Biochemist: The target is a bacterial DUF5062 domain-containing protein: MKKLKNEKEWVKKAIALGMEYGEKRGVVEFEPTDSAALKLEYIYRLLVHDKVIQPLPEDQVSQQSIQHKLAIWASKQP

The starting minibinder is: PSQAELFAYLRSQIRKQMAYLKRYIAANPGMPIDELERRVERKTADFIERERRRLARRGADMSKVAFIARNFVLDVHLALHDTRRAREQ

Predicted starting complex, target first:
């Protein structure tokens, strides 16, 4: 998996954008104290469900690959 | 069986369970949405507990099982949200 420059910053943006997306969708189902990993899992499933992103191959889905996929997605948002 | 085979088994059972849940929702259009959600959530919890016990007996990595199960729960929740939204239109 190719590393994205400033991935940590793009992960933070992915969480913010994904939470905004979830709020507009009316589907905010986690606690403010939930870990970043849990939030990213939720956002990943939501964006896949709504066909905003293509799913990773099932055997490649992990906390790390979700983080990377969402960082790339966030980096492409206007 | 290998860990990969155990996870493939679980994903296969999840696909079957999701298909069942979608048929259950479609078969009960007159059921109040809050009751439908409760019943679907109960079926999901029962399914997860059964599969957890089965996979634990077979030596699965239970942290990975929990990860896969959590993703399924999120998918069920999204399906229920779509159902609620559709009935409100």
């Amino acid at each position: 998996m190719k590393k994205l420059k400033n991935e940590k910053e793009w992960v933070k943006k992915a969480i913010a954008l994904g939470m905004e997306y979830g709020e507009k969708r009316g589907v905010v189902e986690f606690e403010p104290t939930d870990s970043a990993a849990l939030k990213l899992e939720y956002i990943y499933r939501l964006l896949v469900h709504d066909k905003v992103i293509q799913p990773l191959p099932e055997d490649q889905v992990s906390q790390q690959s979700i983080q990377h996929k969402l960082a790339i997605w966030a980096s492409k948002q206007p | 069986p290998s860990q990969a085979e155990l996870f493939a088994y679980l994903r296969s059972q999840i696909r079957k369970q999701m298909a069942y849940l979608k048929r259950y929702i479609a078969a009960n259009p007159g059921m109040p949405i809050d009751e439908l959600e409760r019943r679907v959530e109960r079926k999901t919890a029962d399914f997860i507990e059964r599969e957890r016990r089965r996979l634990a007996r077979r030596g699965a990595d239970m942290s990975k099982v929990a990860f896969i199960a959590r993703n399924f729960v999120l998918d069920v929740h999204l399906a229920l949200h779509d159902t609620r939204r559709a009935r409100e239109q």

Every structure and outcome here is computed rather than measured.

In the first round, does Arg70→Glu/Asp82→Pro make the binder more or less sticky?

Structural biologist: Far less sticky, by prediction. In the template, our best design so far, Arg70 touches target Leu38 and forms a salt bridge with Glu41, while binder Asp82 bonds to target Arg25 and His49. The variant has no reliable pose. Charge reversal and a proline within helix 3 could both hurt, but their effects can't be separated.

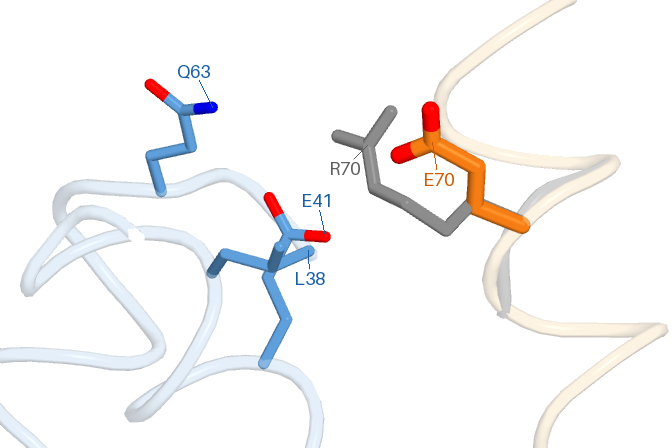
Arg70→Glu overlaid on the template's pose near target Leu38, Glu41 and Gln63, with the old side chain gray, the new orange and target residues blue. In every panel, a dashed line is a polar contact in that particular model; only those that persist from model to model count as bonds in the text.

Biochemist: What is the expected outcome of Arg11→Ser?

Structural biologist: Probably much weaker binding. Arg11, on binder helix 1, lies against target Glu58 and hydrogen-bonds to its backbone. Serine may be too short to reach, though the variant's placement is uncertain.

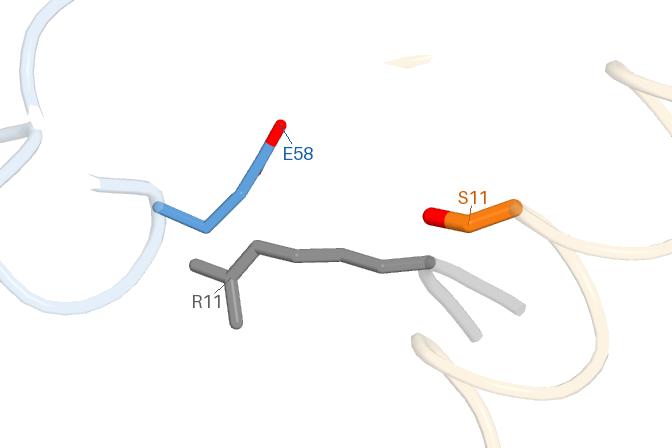
Arg11→Ser beside target Glu58.

Biochemist: How does Leu78→Lys stack up against the template?

Structural biologist: Far behind in predicted binding. Leu78, on binder helix 3, nestles among target Val27, Arg45, Leu46 and His49. No convincing complex emerges with lysine, whose charge presumably suits neither the greasy side chains nor Arg45.

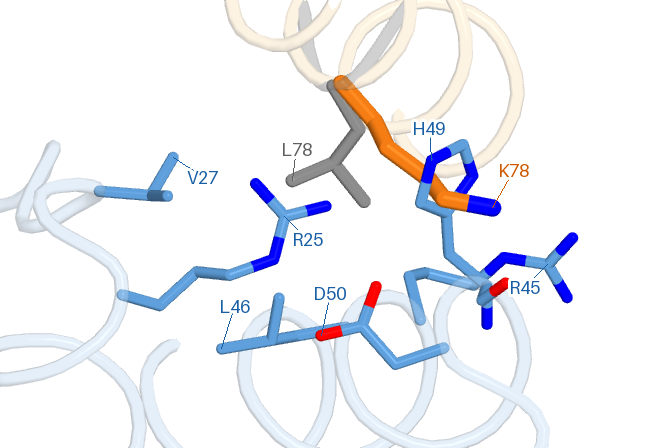
Leu78→Lys overlaid on the template's pose near target Val27, Arg45, Leu46 and His49.

Biochemist: Does Arg11→His help, hurt or make no difference?

Structural biologist: It helps predicted binding greatly, and this variant becomes the template. Histidine still rests against target Glu58 but drops the backbone hydrogen bond, so that bond appears dispensable. A compact ring may fit better than flexible arginine while offering more surface than serine.

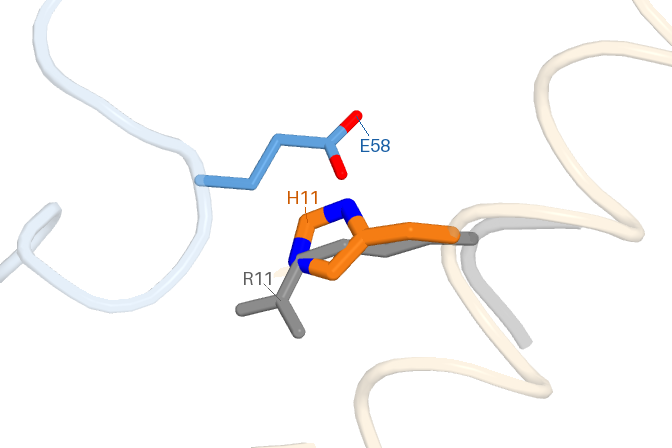
Arg11→His beside target Glu58.

Biochemist: How does predicted affinity change with Arg85→Tyr?

Structural biologist: It holds about steady, so the template stays. Binder Arg85, late in helix 3, hydrogen-bonds to the backbone of target Arg25 but brings two positive charges close. Tyrosine makes no lasting contact, while binder Leu78 picks up target Val27. The gains and losses may cancel.

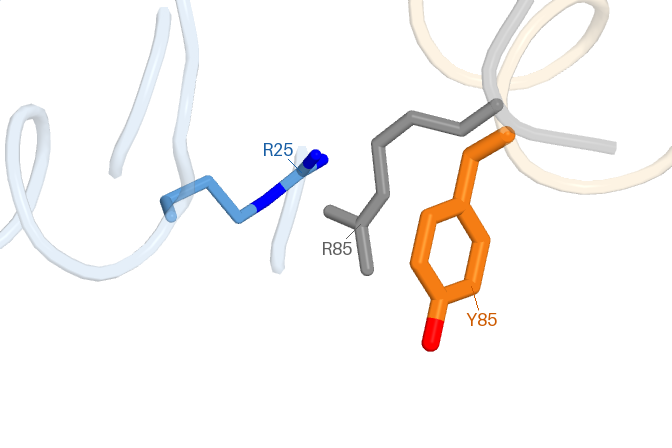
Arg85→Tyr beside target Arg25.

Biochemist: Is the binder more or less sticky with Phe67→Asn?

Structural biologist: Much less sticky, the predictions say. Phe67, on binder helix 3, spreads its ring across target Glu41, Val61, Ser62, Gln63 and Ile66. The variant can't be placed reliably, and a small polar amide probably can't cover that patch.

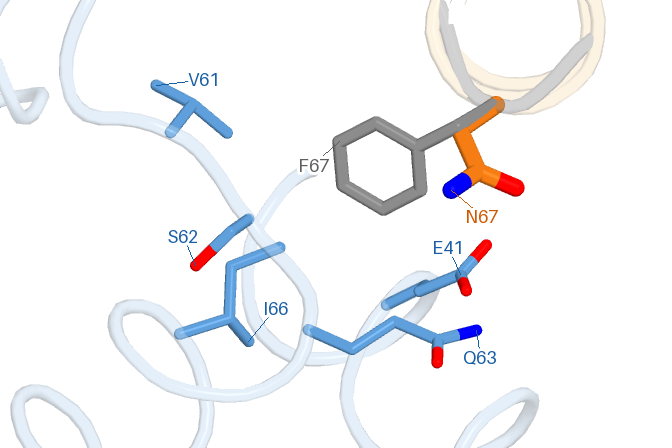
Phe67→Asn overlaid on the template's pose near target Glu41, Val61, Ser62, Gln63 and Ile66.

Biochemist: What should we expect from Lys64→Leu?

Structural biologist: Sharply diminished predicted binding. Lys64, on binder helix 3, hydrogen-bonds to the backbone of target Val61. Leucine's side chain can't, and finds no stable contact. Binder Arg85 also loses its bond to target Arg25. A greasy group left without a partner may be part of the cost.

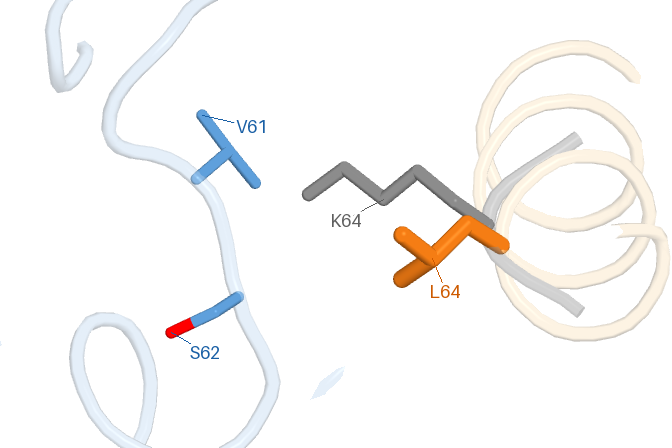
Lys64→Leu beside target Val61 and Ser62.

Biochemist: Where does Phe67→Arg stand against the template?

Structural biologist: Far behind on computed binding, with no trustworthy pose. Arginine is large and could in principle pair with target Glu41, so I infer that the patch around Val61 prefers a nonpolar ring to mere bulk.

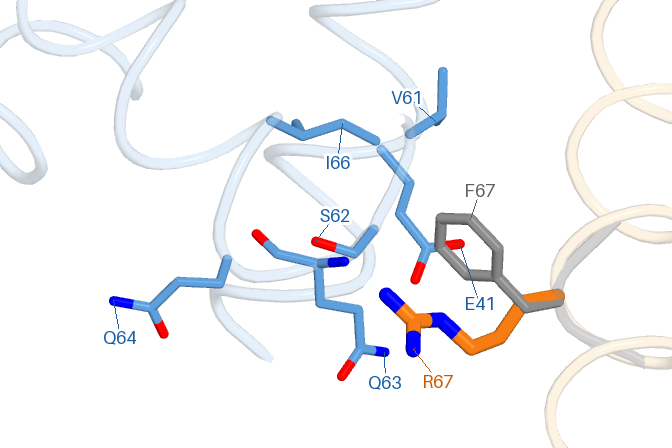
Phe67→Arg overlaid on the template's pose near target Glu41, Val61, Gln63 and Ile66.

Biochemist: How would you rate Asp82→Leu?

Structural biologist: It hurts predicted binding badly. Binder Asp82 makes a salt bridge with target Arg25 and a hydrogen bond with His49. Leucine can supply neither, which may explain why no clear binding mode appears.

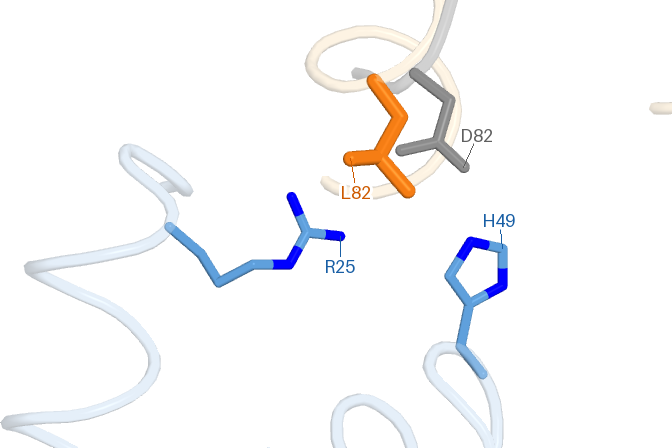
Asp82→Leu beside target Arg25 and His49.

Biochemist: What happens to predicted affinity with His81→Phe?

Structural biologist: It falls steeply. His81, on binder helix 3, touches target Val27, and phenylalanine touches both Gly26 and Val27 in that loop. These contacts don't explain the drop.

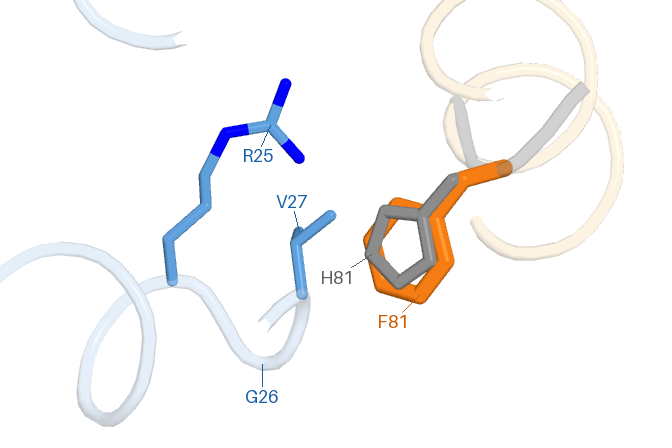
His81→Phe beside target Arg25, Gly26 and Val27.

Biochemist: Does Leu78→Ala change how sticky the binder is?

Structural biologist: It is predicted to be far less sticky, with no settled pose. Alanine's methyl group probably leaves empty the space that leucine fills against target Arg45, Leu46 and His49.

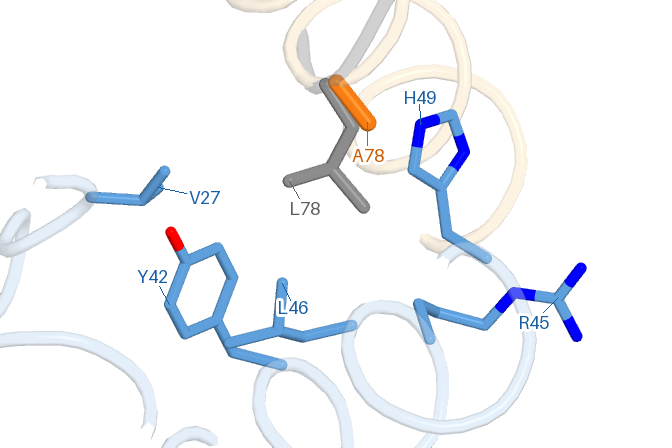
Leu78→Ala overlaid on the template's pose near target Arg45, Leu46 and His49.

Biochemist: What outcome is expected for Asp75→Leu/Leu78→Val?

Structural biologist: Probably much poorer binding. The mutations remove helix 3's salt bridge from Asp75 to target Arg45 and shorten the side chain facing target Leu46 and His49. The new arrangement is uncertain, and either change could be responsible.

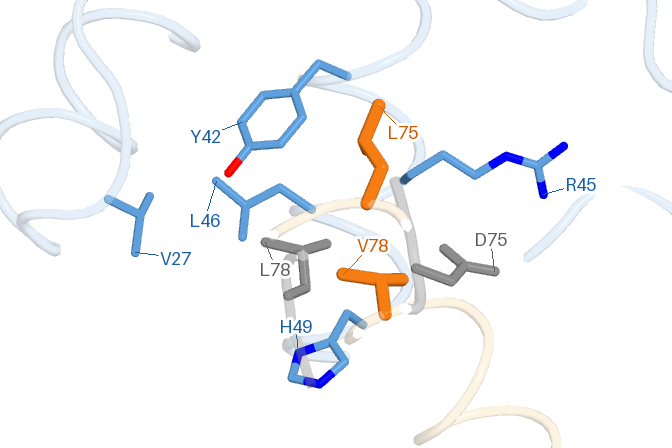
Asp75→Leu/Leu78→Val beside target Tyr42, Arg45, Leu46 and His49.

Biochemist: How does His77→Arg compare with the template?

Structural biologist: Roughly level in predicted binding, so histidine stays. His77, on binder helix 3, leans on target Glu29 and hydrogen-bonds to it, whereas arginine only grazes it. That contact seems to contribute little.

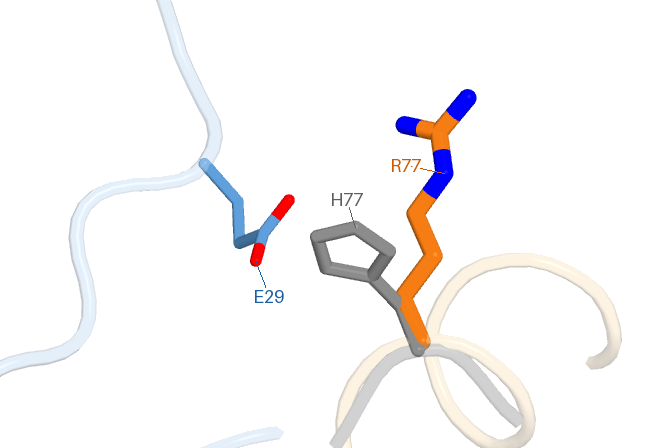
His77→Arg beside target Glu29.

Biochemist: Is Asn71→Gly helpful, harmful or neutral?

Structural biologist: Helpful to predicted binding, and it joins His11 in the template. Asn71, on binder helix 3, sits against target Arg45, which glycine hardly reaches. Binder Phe67 also loses touch with target Ile66. Those losses don't account for a gain, especially as glycine usually destabilizes helices.

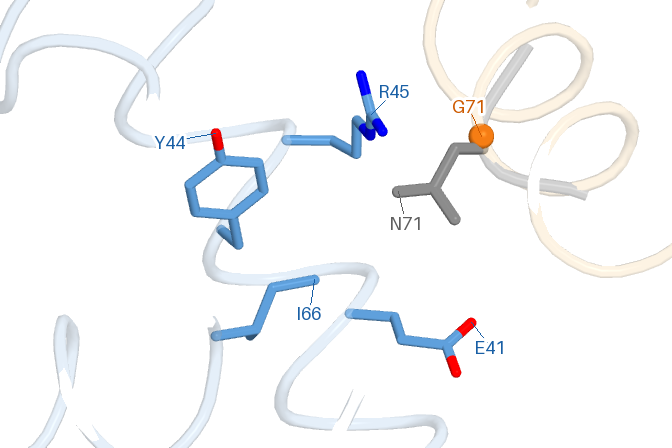
Asn71→Gly beside target Glu41, Tyr44, Arg45 and Ile66.

Biochemist: Describe the predicted affinity after Phe67→Met.

Structural biologist: It drops sharply. The binder's ring covers target Glu41, Val61, Ser62 and Gln63, and methionine yields no dependable pose. Being hydrophobic is apparently insufficient here, and a flat, rigid shape may matter too.

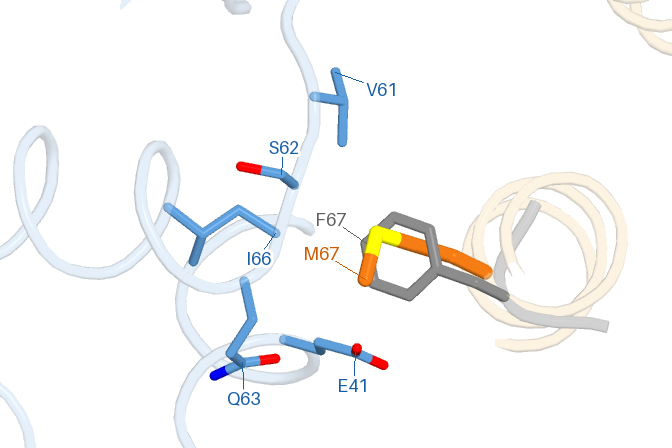
Phe67→Met beside target Glu41, Val61, Ser62 and Gln63.

Biochemist: With Lys64→Gln/Leu74→Ile, is the binder more or less sticky?

Structural biologist: Stickier, by prediction, and both mutations enter the template. Binder Gln64 only brushes target Val61, giving up lysine's hydrogen bond, while Ile74 on helix 3 keeps leucine's contacts with target Glu41, Tyr42 and Arg45. Neither mutation can take sole credit, and the contacts leave the gain unexplained. It does suggest that the lost Val61 bond isn't the whole story for Lys64→Leu.

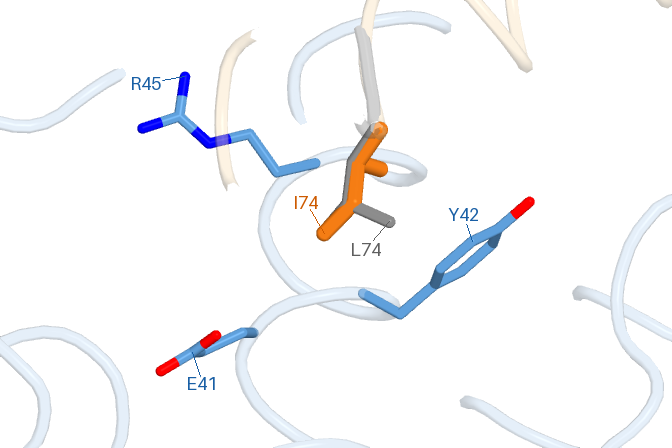
Leu74→Ile beside target Glu41, Tyr42 and Arg45.

Biochemist: What is expected in the round with Ile74→Val/Asp82→Glu?

Structural biologist: Probably far weaker binding, and the pose is unresolved. Valine trims the side chain facing target Glu41, Tyr42 and Arg45, while glutamate lengthens the acid that meets target Arg25 and His49. Both preserve the chemistry, so reach may matter at one or both sites.

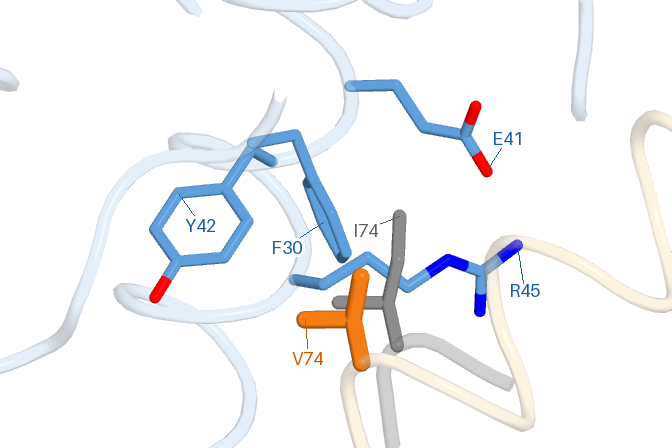
Ile74→Val beside target Phe30, Glu41, Tyr42 and Arg45.

Biochemist: How does Phe67→Asn stack up when made on the current template?

Structural biologist: Behind it in predicted binding. Asparagine merely skims target Glu41 and gives up the ring's contacts with Val61, Ser62 and Gln63, while binder His81 loses contact with target Gly26. Lost packing again seems the likely cause.

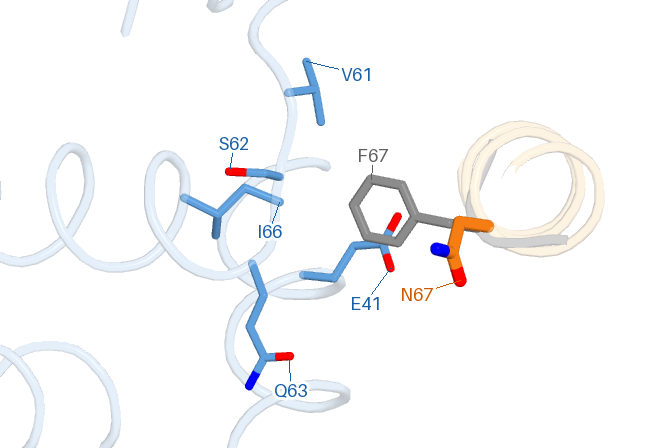
Phe67→Asn beside target Glu41, Val61, Ser62 and Gln63.

Biochemist: Which design ranks best overall?

Structural biologist: The one carrying Arg11→His/Lys64→Gln/Asn71→Gly/Leu74→Ile, predicted to bind far better than the start: PSQAELFAYLHSQIRKQMAYLKRYIAANPGMPIDELERRVERKTADFIERERRRLARRGADMSQVAFIARGFVIDVHLALHDTRRAREQ

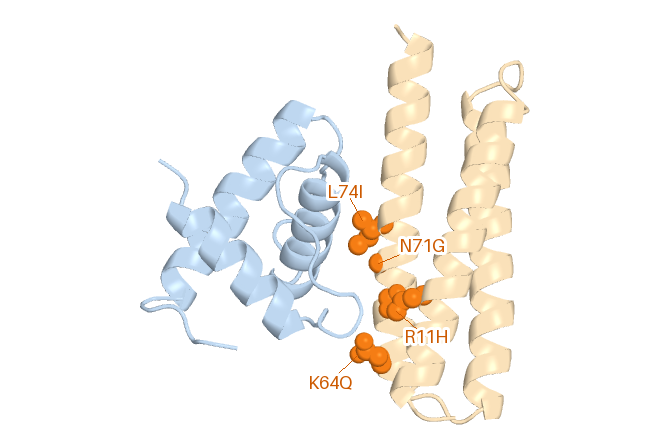
The final complex, with the target pale blue, the binder pale orange and side chains that differ from the start as orange spheres.

Biochemist: So what does this target want from a binder?

Structural biologist: The predictions favor a nonpolar stripe along binder helix 3: an aromatic Phe67 against target Val61 to Gln63, Ile74 against Tyr42, and a full-sized Leu78 against Leu46 and His49. Around it, binder Arg15, Arg70, Asp75 and Asp82 form modelled salt bridges with target Glu58, Glu41, Arg45 and Arg25, respectively, though only Asp82 is changed on its own.

They also favor histidine at binder positions 11 and 81, glycine at 71, and Gln64 together with Ile74, while positions 77 and 85 tolerate the replacements tried. They argue against replacing the ring at 67, shrinking or charging Leu78, cutting position 11 down to serine, and putting greasy side chains at 64, 81 or 82.